The target is peptidyl-tRNA hydrolase from Varanus komodoensis.

Target sequence: MASRVLVQYVVLRGDLRREPLSWPLGALVAQACHAALAVVHAHYAHADTAAYLAQGGGMRTVVLEAPDEHALSALAETLQKNGIDHKVWVEQPENVATCVALRPYPKEHVHRHLKTFKLLK

Starting minibinder: SNSADMREIRRLLAEVIELRREVRETAGEIAAVGPGGEQDRLKRRMARLLREILRKLRRVEELLRRVDDPEARRLFELFRRTAYAYAKYYGLSV

This is the structural model for those sequences.
């Protein structure tokens, strides 16, 4: 019997922290929080979201790095084409995409779309 | 010369990058305090930062008429657009 491990994947632009953008760490963390909250809110009634939230201290979040806005947009397009529930956070006033968060999924359902992205370091 | 112009462009853009960090920090402070005198003071600081950014960018634009550097042009346009977006967002005259 295979165990279904629910994971929330969050993909954040790594270039935001590097020159010339040079966003402070708190601003980067806020982007991930915004995207994660937006997608959980949008899909709060989904059974996987409910099961994920019910885990208490067992919630698994994986933060991955996209190199730039183009890579993030390409991911969002791929997720949309494959019917994978997600949210793209667009930060104001800059009006730039900063983060893509997926709703909670069984890892095996989404891994193939995310395997090219590395952990954010 | 073009070499001297490029050095000045790089210097000005580096100064704008530092001012942009102050803009983001100030935006965070504005969010934390809510409407009132402290927020008004922070918005005045934001306006001062944005005007300084735009002043430096006007100098970059002048130098870019003499020097063809696509990366500097890209940064100039990004920084200028963002500065005006901040001004509009906070209702500031710049």
């Amino acid at each position: 019997m295979a165990s279904r491990v629910l994971v929330q994947y969050v993909v954040l632009r790594g270039d935001l922290r590097r020159e010339p953008l040079s966003w402070p760490l708190g601003a980067l963390v806020a982007q991930a929080c915004h995207a994660a909250l937006a997608v959980v809110h949008a899909h709060y009634a989904h059974a996987d979201t409910a099961a994920y939230l019910a885990q208490g201290g067992g919630m698994r979040t994986v933060v991955l790095e996209a190199p730039d806005e183009h890579a993030l947009s390409a991911l969002a397009e791929t997720l949309q084409k494959n019917g994978i529930d997600h949210k793209v956070w667009v930060e104001q006033p800059e009006n730039v995409a900063t983060c893509v968060a997926l709703r909670p999924y069984p890892k095996e359902h989404v891994h193939r779309h995310l395997k090219t992205f590395k952990l954010l370091k | 010369s073009n070499s001297a112009d490029m050095r000045e462009i790089r210097r000005l853009l580096a100064e704008v990058i530092e001012l942009r960090r102050e803009v983001r920090e100030t935006a965070g402070e504005i969010a934390a305090v809510g409407p009132g005198g402290e927020q008004d003071r922070l918005k005045r600081r934001m306006a001062r930062l944005l005007r300084e950014i735009l002043r430096k960018l006007r100098r970059v634009e002048e130098l870019l008429r003499r020097v063809d550097d696509p990366e500097a042009r890209r940064l100039f346009e990004l920084f200028r657009r963002t500065a005006y977006a901040y001004a509009k967002y906070y209702g500031l005259s710049v």

All structures here were computed, and every verdict rests on predicted interface scores rather than measured affinities.

The first design, F79R + A85V, ranked far worse than the starting binder. Both substitutions were in helix 3, where Phe79 had rested on target Pro20 and Ala85 on target Pro93. Charge or extra bulk may have suited these nonpolar rings poorly, but the variant could not be docked reliably, so its contacts offered no explanation.

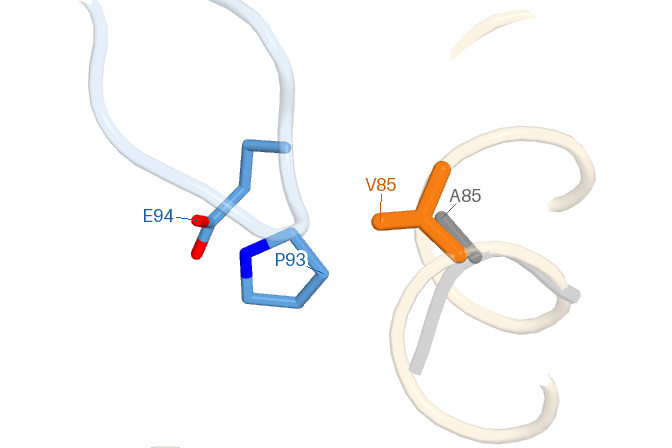
A85V overlaid on the earlier design's pose near target Pro93 and Glu94, with the old side chain gray, the new one orange and target residues blue. Each close-up shows one of several predicted models, with close polar atoms joined by dashes; the discussion ignores those that don't recur across predictions.

E25I + L78F was predicted to bind better and became the incumbent. In helix 1, Glu25 had made no lasting contact, whereas Ile25 packed against target Pro24. In helix 3, Leu78 had only grazed target Leu21, while Phe78 reached both Leu21 and Val96. Either new hydrophobic contact could have helped. Binder Arg21 also shifted, hydrogen bonding to the backbone of target Ser22.

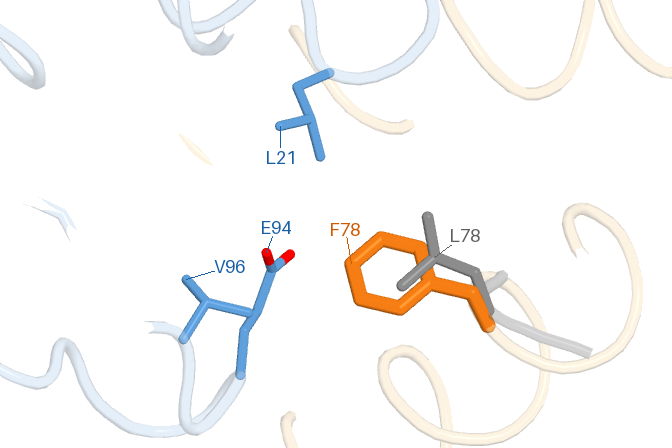
L78F beside target Leu21, Glu94 and Val96.

A27K + G28A ranked better again and was carried forward. Neither helix 1 position had engaged the target consistently, but Lys27 formed a salt bridge with target Glu91 and a hydrogen bond to the backbone of target Gln92. A long, positive side chain plausibly suited this acidic patch. Ala28 still made no regular contact, though it may have contributed by stiffening the helix.

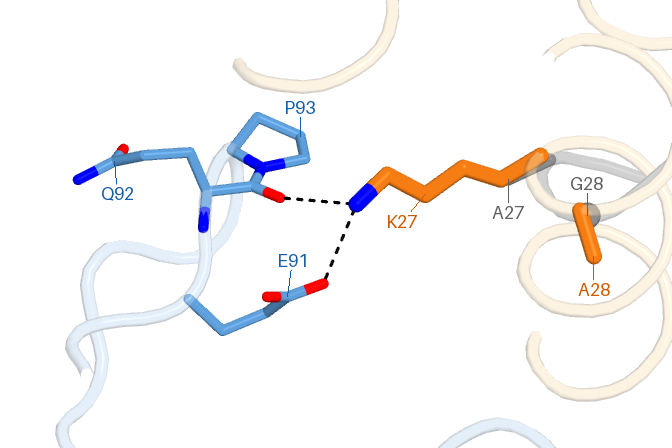
A27K + G28A with target Glu91, Gln92 and Pro93.

R24T + A85R was predicted to diminish binding. Arg24, in helix 1, had done two jobs, lying against target Trp23 and Pro24 while pairing with target Glu91 and Glu94. The short, neutral threonine kept only the Pro24 contact. Arg85 touched target Asn95 as well as Pro93, and binder Lys27 picked up Glu94, but these gains apparently did not compensate. The incumbent stayed.

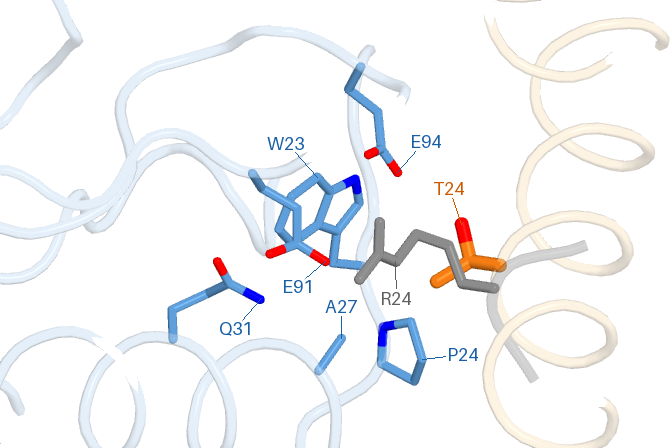
R24T among target Trp23, Pro24, Glu91 and Glu94.

With R21K + F79L, the design was far inferior by the score. Lys21 still lay against target Ser22 but lacked the backbone hydrogen bond that Arg21 had made, suggesting that positive charge alone could not replace the guanidinium group. Phe79 had only brushed target Pro20 in the incumbent, and Leu79 lost even that, so it may have shared the blame.

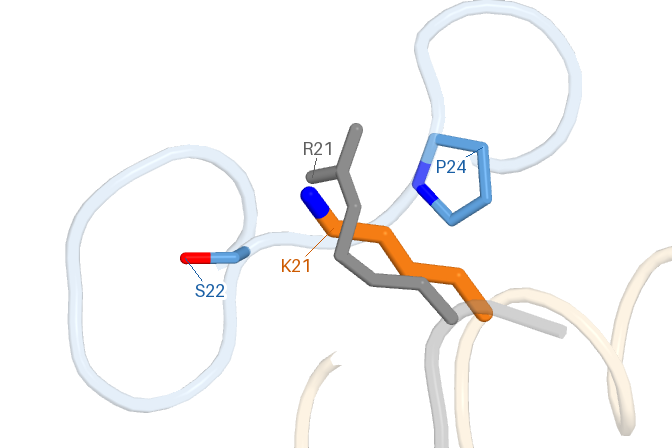
R21K next to target Ser22 and Pro24.

K27E + R81P was predicted to be severely damaging. Glu27 gave up both of the lysine's polar contacts and put a negative charge near target Glu91, where repulsion would be expected. Pro81 removed the hydrogen bond from Arg81 to the backbone of target Glu94, and a proline could also have distorted helix 3.

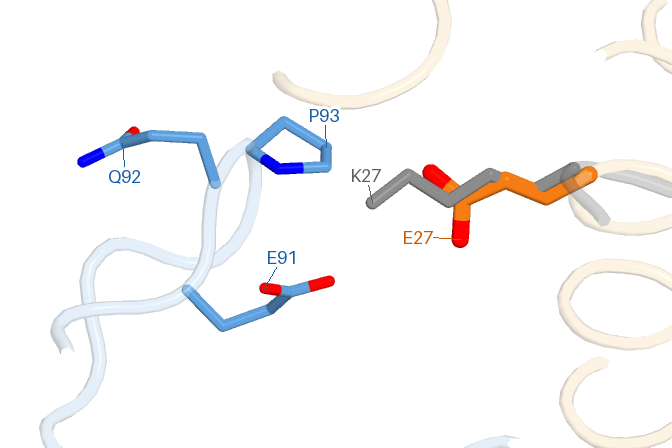
K27E facing target Glu91, Gln92 and Pro93.

R24F + A85I ranked worse than the incumbent. Phe24 preserved the packing against target Trp23 and Pro24 but could not form salt bridges with the glutamates, hinting that a hydrophobic side chain did only part of the job. Ile85 stayed on target Pro93, while nearby binder residues Arg81 and Thr82 lost touch with target Glu94.

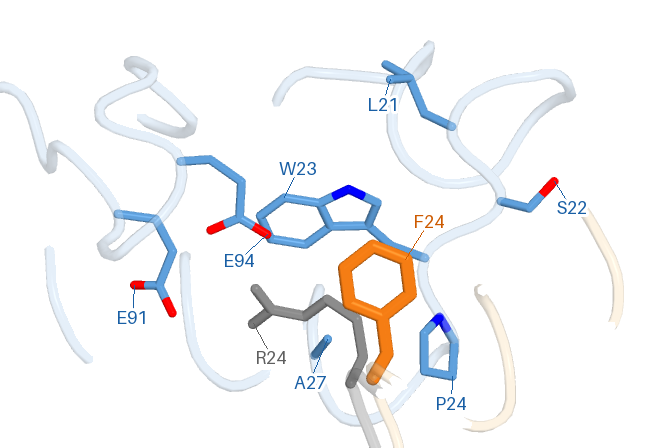
R24F with target Trp23, Pro24, Glu91 and Glu94.

Predicted binding fell sharply with L75I + Y86E. Ile75, in helix 3, met target Pro20 as the leucine had. Tyr86 had packed against target Pro93 and Glu94 and hydrogen bonded to the latter; Glu86 kept the packing but traded the bond for a like charge beside Glu94. That repulsion seemed the likelier culprit, especially as binder Arg24 also lost its salt bridge to target Glu91.

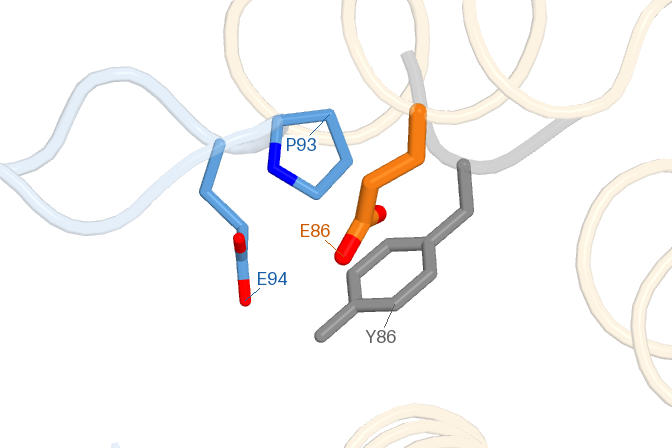
Y86E against target Pro93 and Glu94.

I17W + R24V also ranked far worse. In helix 1, Ile17 had contacted only target Pro20, and the tryptophan spread onto Glu19 and Ser22 as well. Val24 still touched target Trp23 and Pro24 but surrendered the salt bridges. Either the wider contact failed to make up for the missing charge, or the large indole was itself a poor fit.

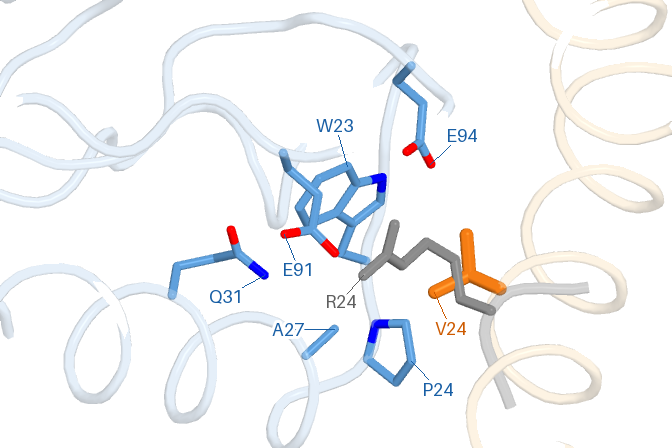
R24V near target Trp23, Pro24, Glu91 and Glu94.

K27A + F78L, which restored two starting residues, was predicted to bind worse. Ala27 could reach neither target Glu91 nor the Gln92 backbone, and Leu78 lost target Val96 and only skimmed Leu21. Ala28 was still present, so it was not enough to offset the two reversions, although their separate costs could not be told apart.

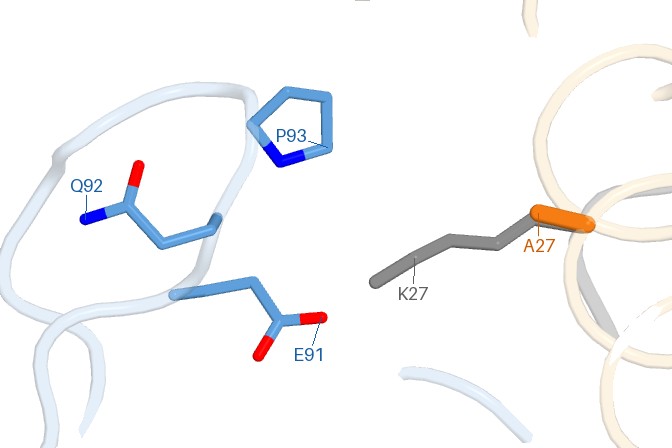
K27A opposite target Glu91, Gln92 and Pro93.

I17V + L75G proved much inferior by the score. These substitutions shrank two binder side chains that met target Pro20 from different helices. Val17 maintained contact, but Gly75 had no side chain to offer. Poorer coverage of the proline ring was a reasonable explanation, as was the tendency of glycine to loosen a helix.

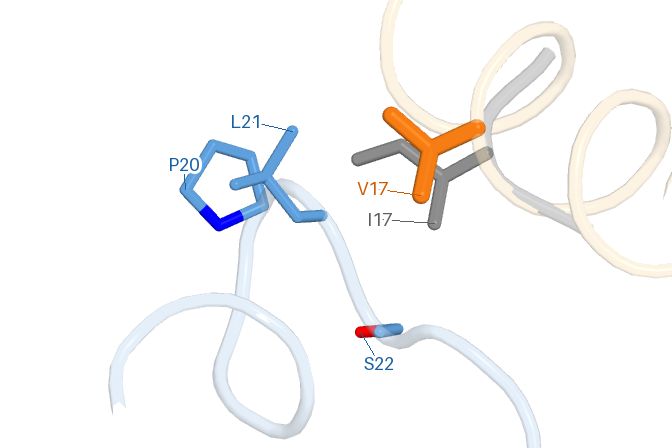
I17V beside target Pro20, Leu21 and Ser22.

L75M + A85Y was predicted to diminish binding greatly. Met75 took over the leucine's contact with target Pro20. Tyr85 extended beyond target Pro93 onto Glu94, and binder Arg81 lost its hydrogen bond to that residue's backbone. The aromatic ring may have crowded a spot where alanine fitted closely.

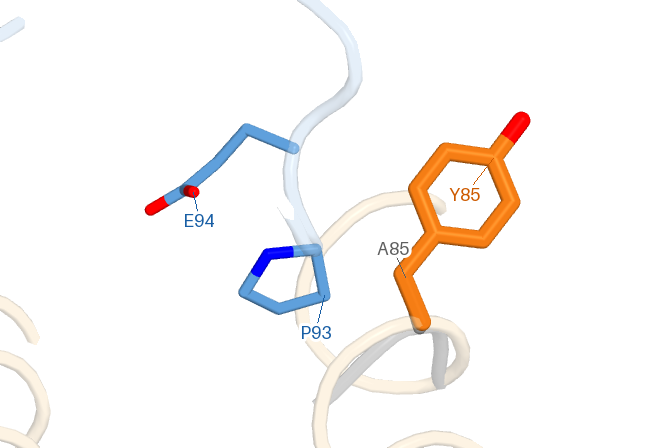
A85Y with target Pro93 and Glu94, in the design carrying L75M.

L75Y + A85Y likewise ranked far below the incumbent. Tyr75 packed against target Pro20, joined by binder Phe79, and Tyr85 again covered target Pro93 and Glu94. Similar outcomes with different residues at position 75 cast suspicion on the shared Tyr85, though both replacements for Leu75 might also have been unfavorable.

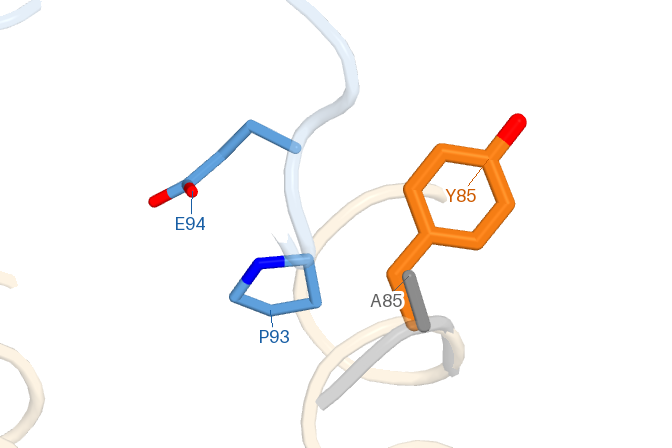
A85Y with target Pro93 and Glu94, in the design carrying L75Y.

K27R + T82K was predicted to bind far worse. Arg27 kept the lysine's interactions and added a salt bridge to target Glu94. In helix 3, Lys82 packed against Glu94 as the threonine had, and gained a hydrogen bond to its backbone while binder Arg81 lost one. These contacts did not account for so large a drop, though too much positive charge may have gathered around one glutamate.

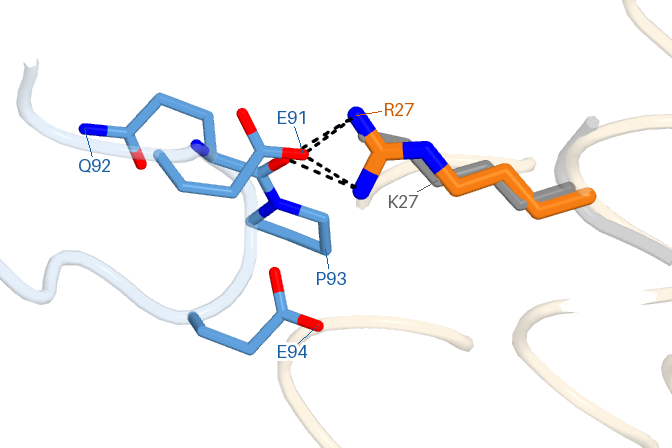
K27R near target Glu91, Gln92, Pro93 and Glu94.

The design with R24S + A85V ranked much worse. Ser24 touched target Pro24 but lost Trp23 and both glutamates, while Val85 remained on target Pro93. Binder Lys27 again paired with target Glu94, yet it did not appear to stand in for a long, basic residue at position 24. Valine's greater bulk and weaker helix preference may have added to the cost.

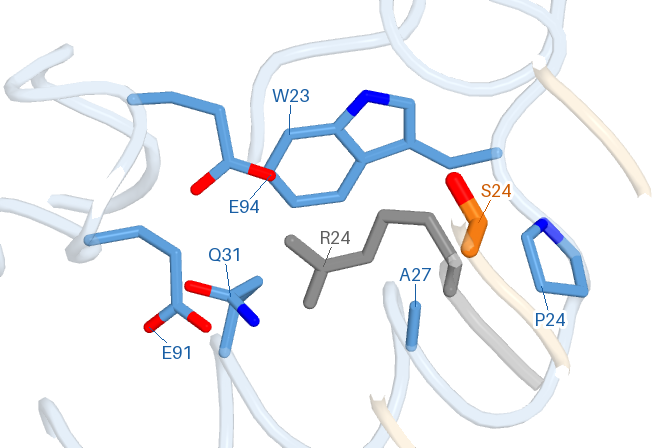
R24S among target Trp23, Pro24, Glu91 and Glu94.

T26I + A85L was predicted to be damaging. Position 26, in helix 1, had no persistent target contact before or after. Leu85 reached target Glu94 in addition to Pro93, while binder Arg81 and Thr82 came away from Glu94. With Arg24 retained, this pointed toward bulk at position 85 as a liability, although an indirect effect of Ile26 remained possible.

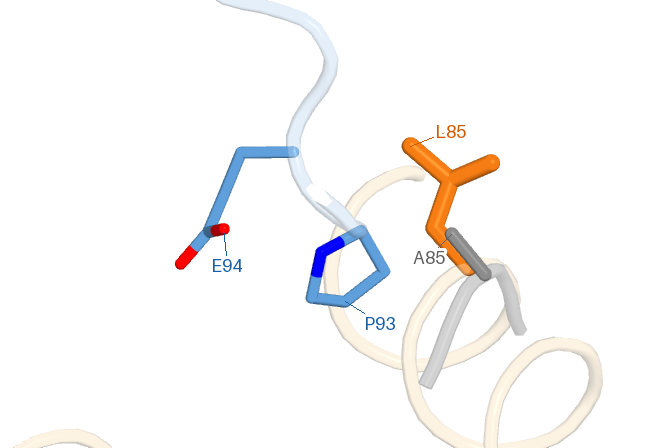
A85L against target Pro93 and Glu94.

L75M + Y89A was inferior by the score. Met75 still met target Pro20, and Ala89, in helix 3, still met target Pro93, so the contacts gave no clear reason. A methyl group would be expected to cover less of a proline than a tyrosine ring does, but the more flexible methionine could also have been responsible.

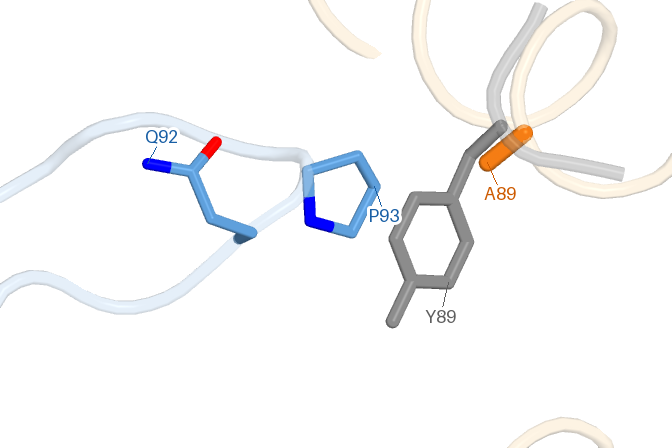
Y89A beside target Gln92 and Pro93.

R21S + R24N ranked far worse. Ser21 lost the hydrogen bond to target Ser22 and scarcely reached that residue. Asn24 kept the packing on target Trp23 and Pro24 and bonded to the backbones of target Leu21 and Ser22, but these neutral interactions apparently could not replace what the arginines had supplied. Binder Ile17 also slid from target Pro20 to Glu19.

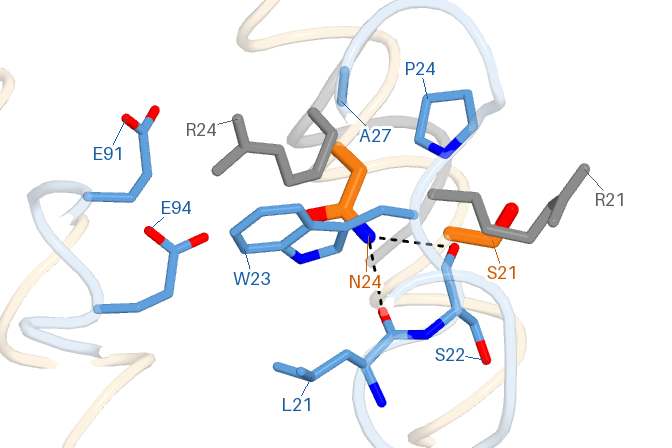
R21S + R24N with target Leu21, Ser22, Trp23, Pro24, Glu91 and Glu94.

R24K + F78L was predicted to boost binding and replaced the incumbent. Unlike the earlier replacements for Arg24, lysine preserved both the packing against target Trp23 and Pro24 and the salt bridges to Glu91 and Glu94. Leu78 gave up target Val96 and most contact with Leu21, and binder Arg81 and Thr82 let go of target Glu94. The contacts did not explain the gain, but they suggested that these helix 3 interactions were dispensable here, and that the earlier K27A + F78L design had probably suffered from losing Lys27.

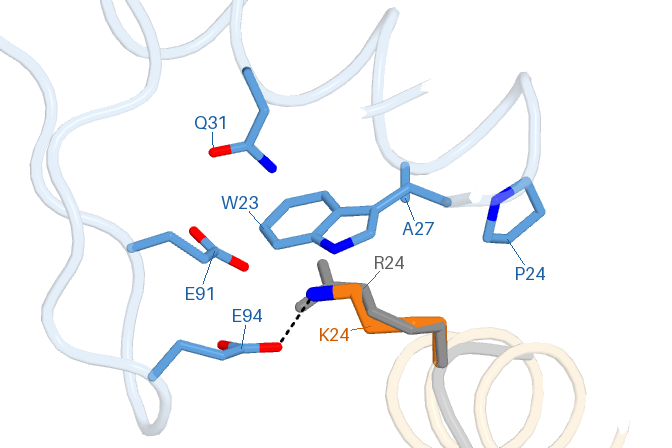
R24K with target Trp23, Pro24, Glu91 and Glu94.

That design was the best overall. It differed from the start by R24K + E25I + A27K + G28A, ranked far better, and had a confidently predicted interface.

Final minibinder: SNSADMREIRRLLAEVIELRREVKITKAEIAAVGPGGEQDRLKRRMARLLREILRKLRRVEELLRRVDDPEARRLFELFRRTAYAYAKYYGLSV

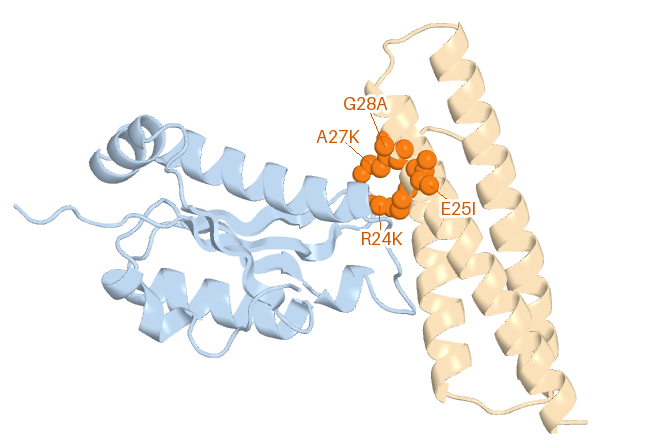
The final complex, with the target pale blue, the binder pale orange and side chains that differ from the start shown as orange spheres.

Because substitutions came in pairs, the preferences at single positions were inferences. The predictions favored long, basic side chains facing the target's acidic patch. Binder position 24 suited lysine or arginine, which could lie along target Trp23 and Pro24 while reaching Glu91 and Glu94, and Lys27 added links to target Glu91 and the Gln92 backbone. Arginine was preferred at binder position 21, bonding to the backbone of target Ser22.

Around the target's prolines, the predictions favored the original packing: binder Ile17 and Leu75 on Pro20, and a small Ala85 with Tyr86 and Tyr89 on Pro93, with Tyr86 also hydrogen bonding to target Glu94. Binder Ile25 and Ala28 were retained without a steady contact in the final model, and position 78 did not need an aromatic ring.

The predictions argued against acidic residues at binder positions 27 and 86, neutral residues at 24, anything larger than alanine at 85, and glycine or proline within helix 3. Extra contacts alone were a poor guide, since several designs gained them and still ranked worse.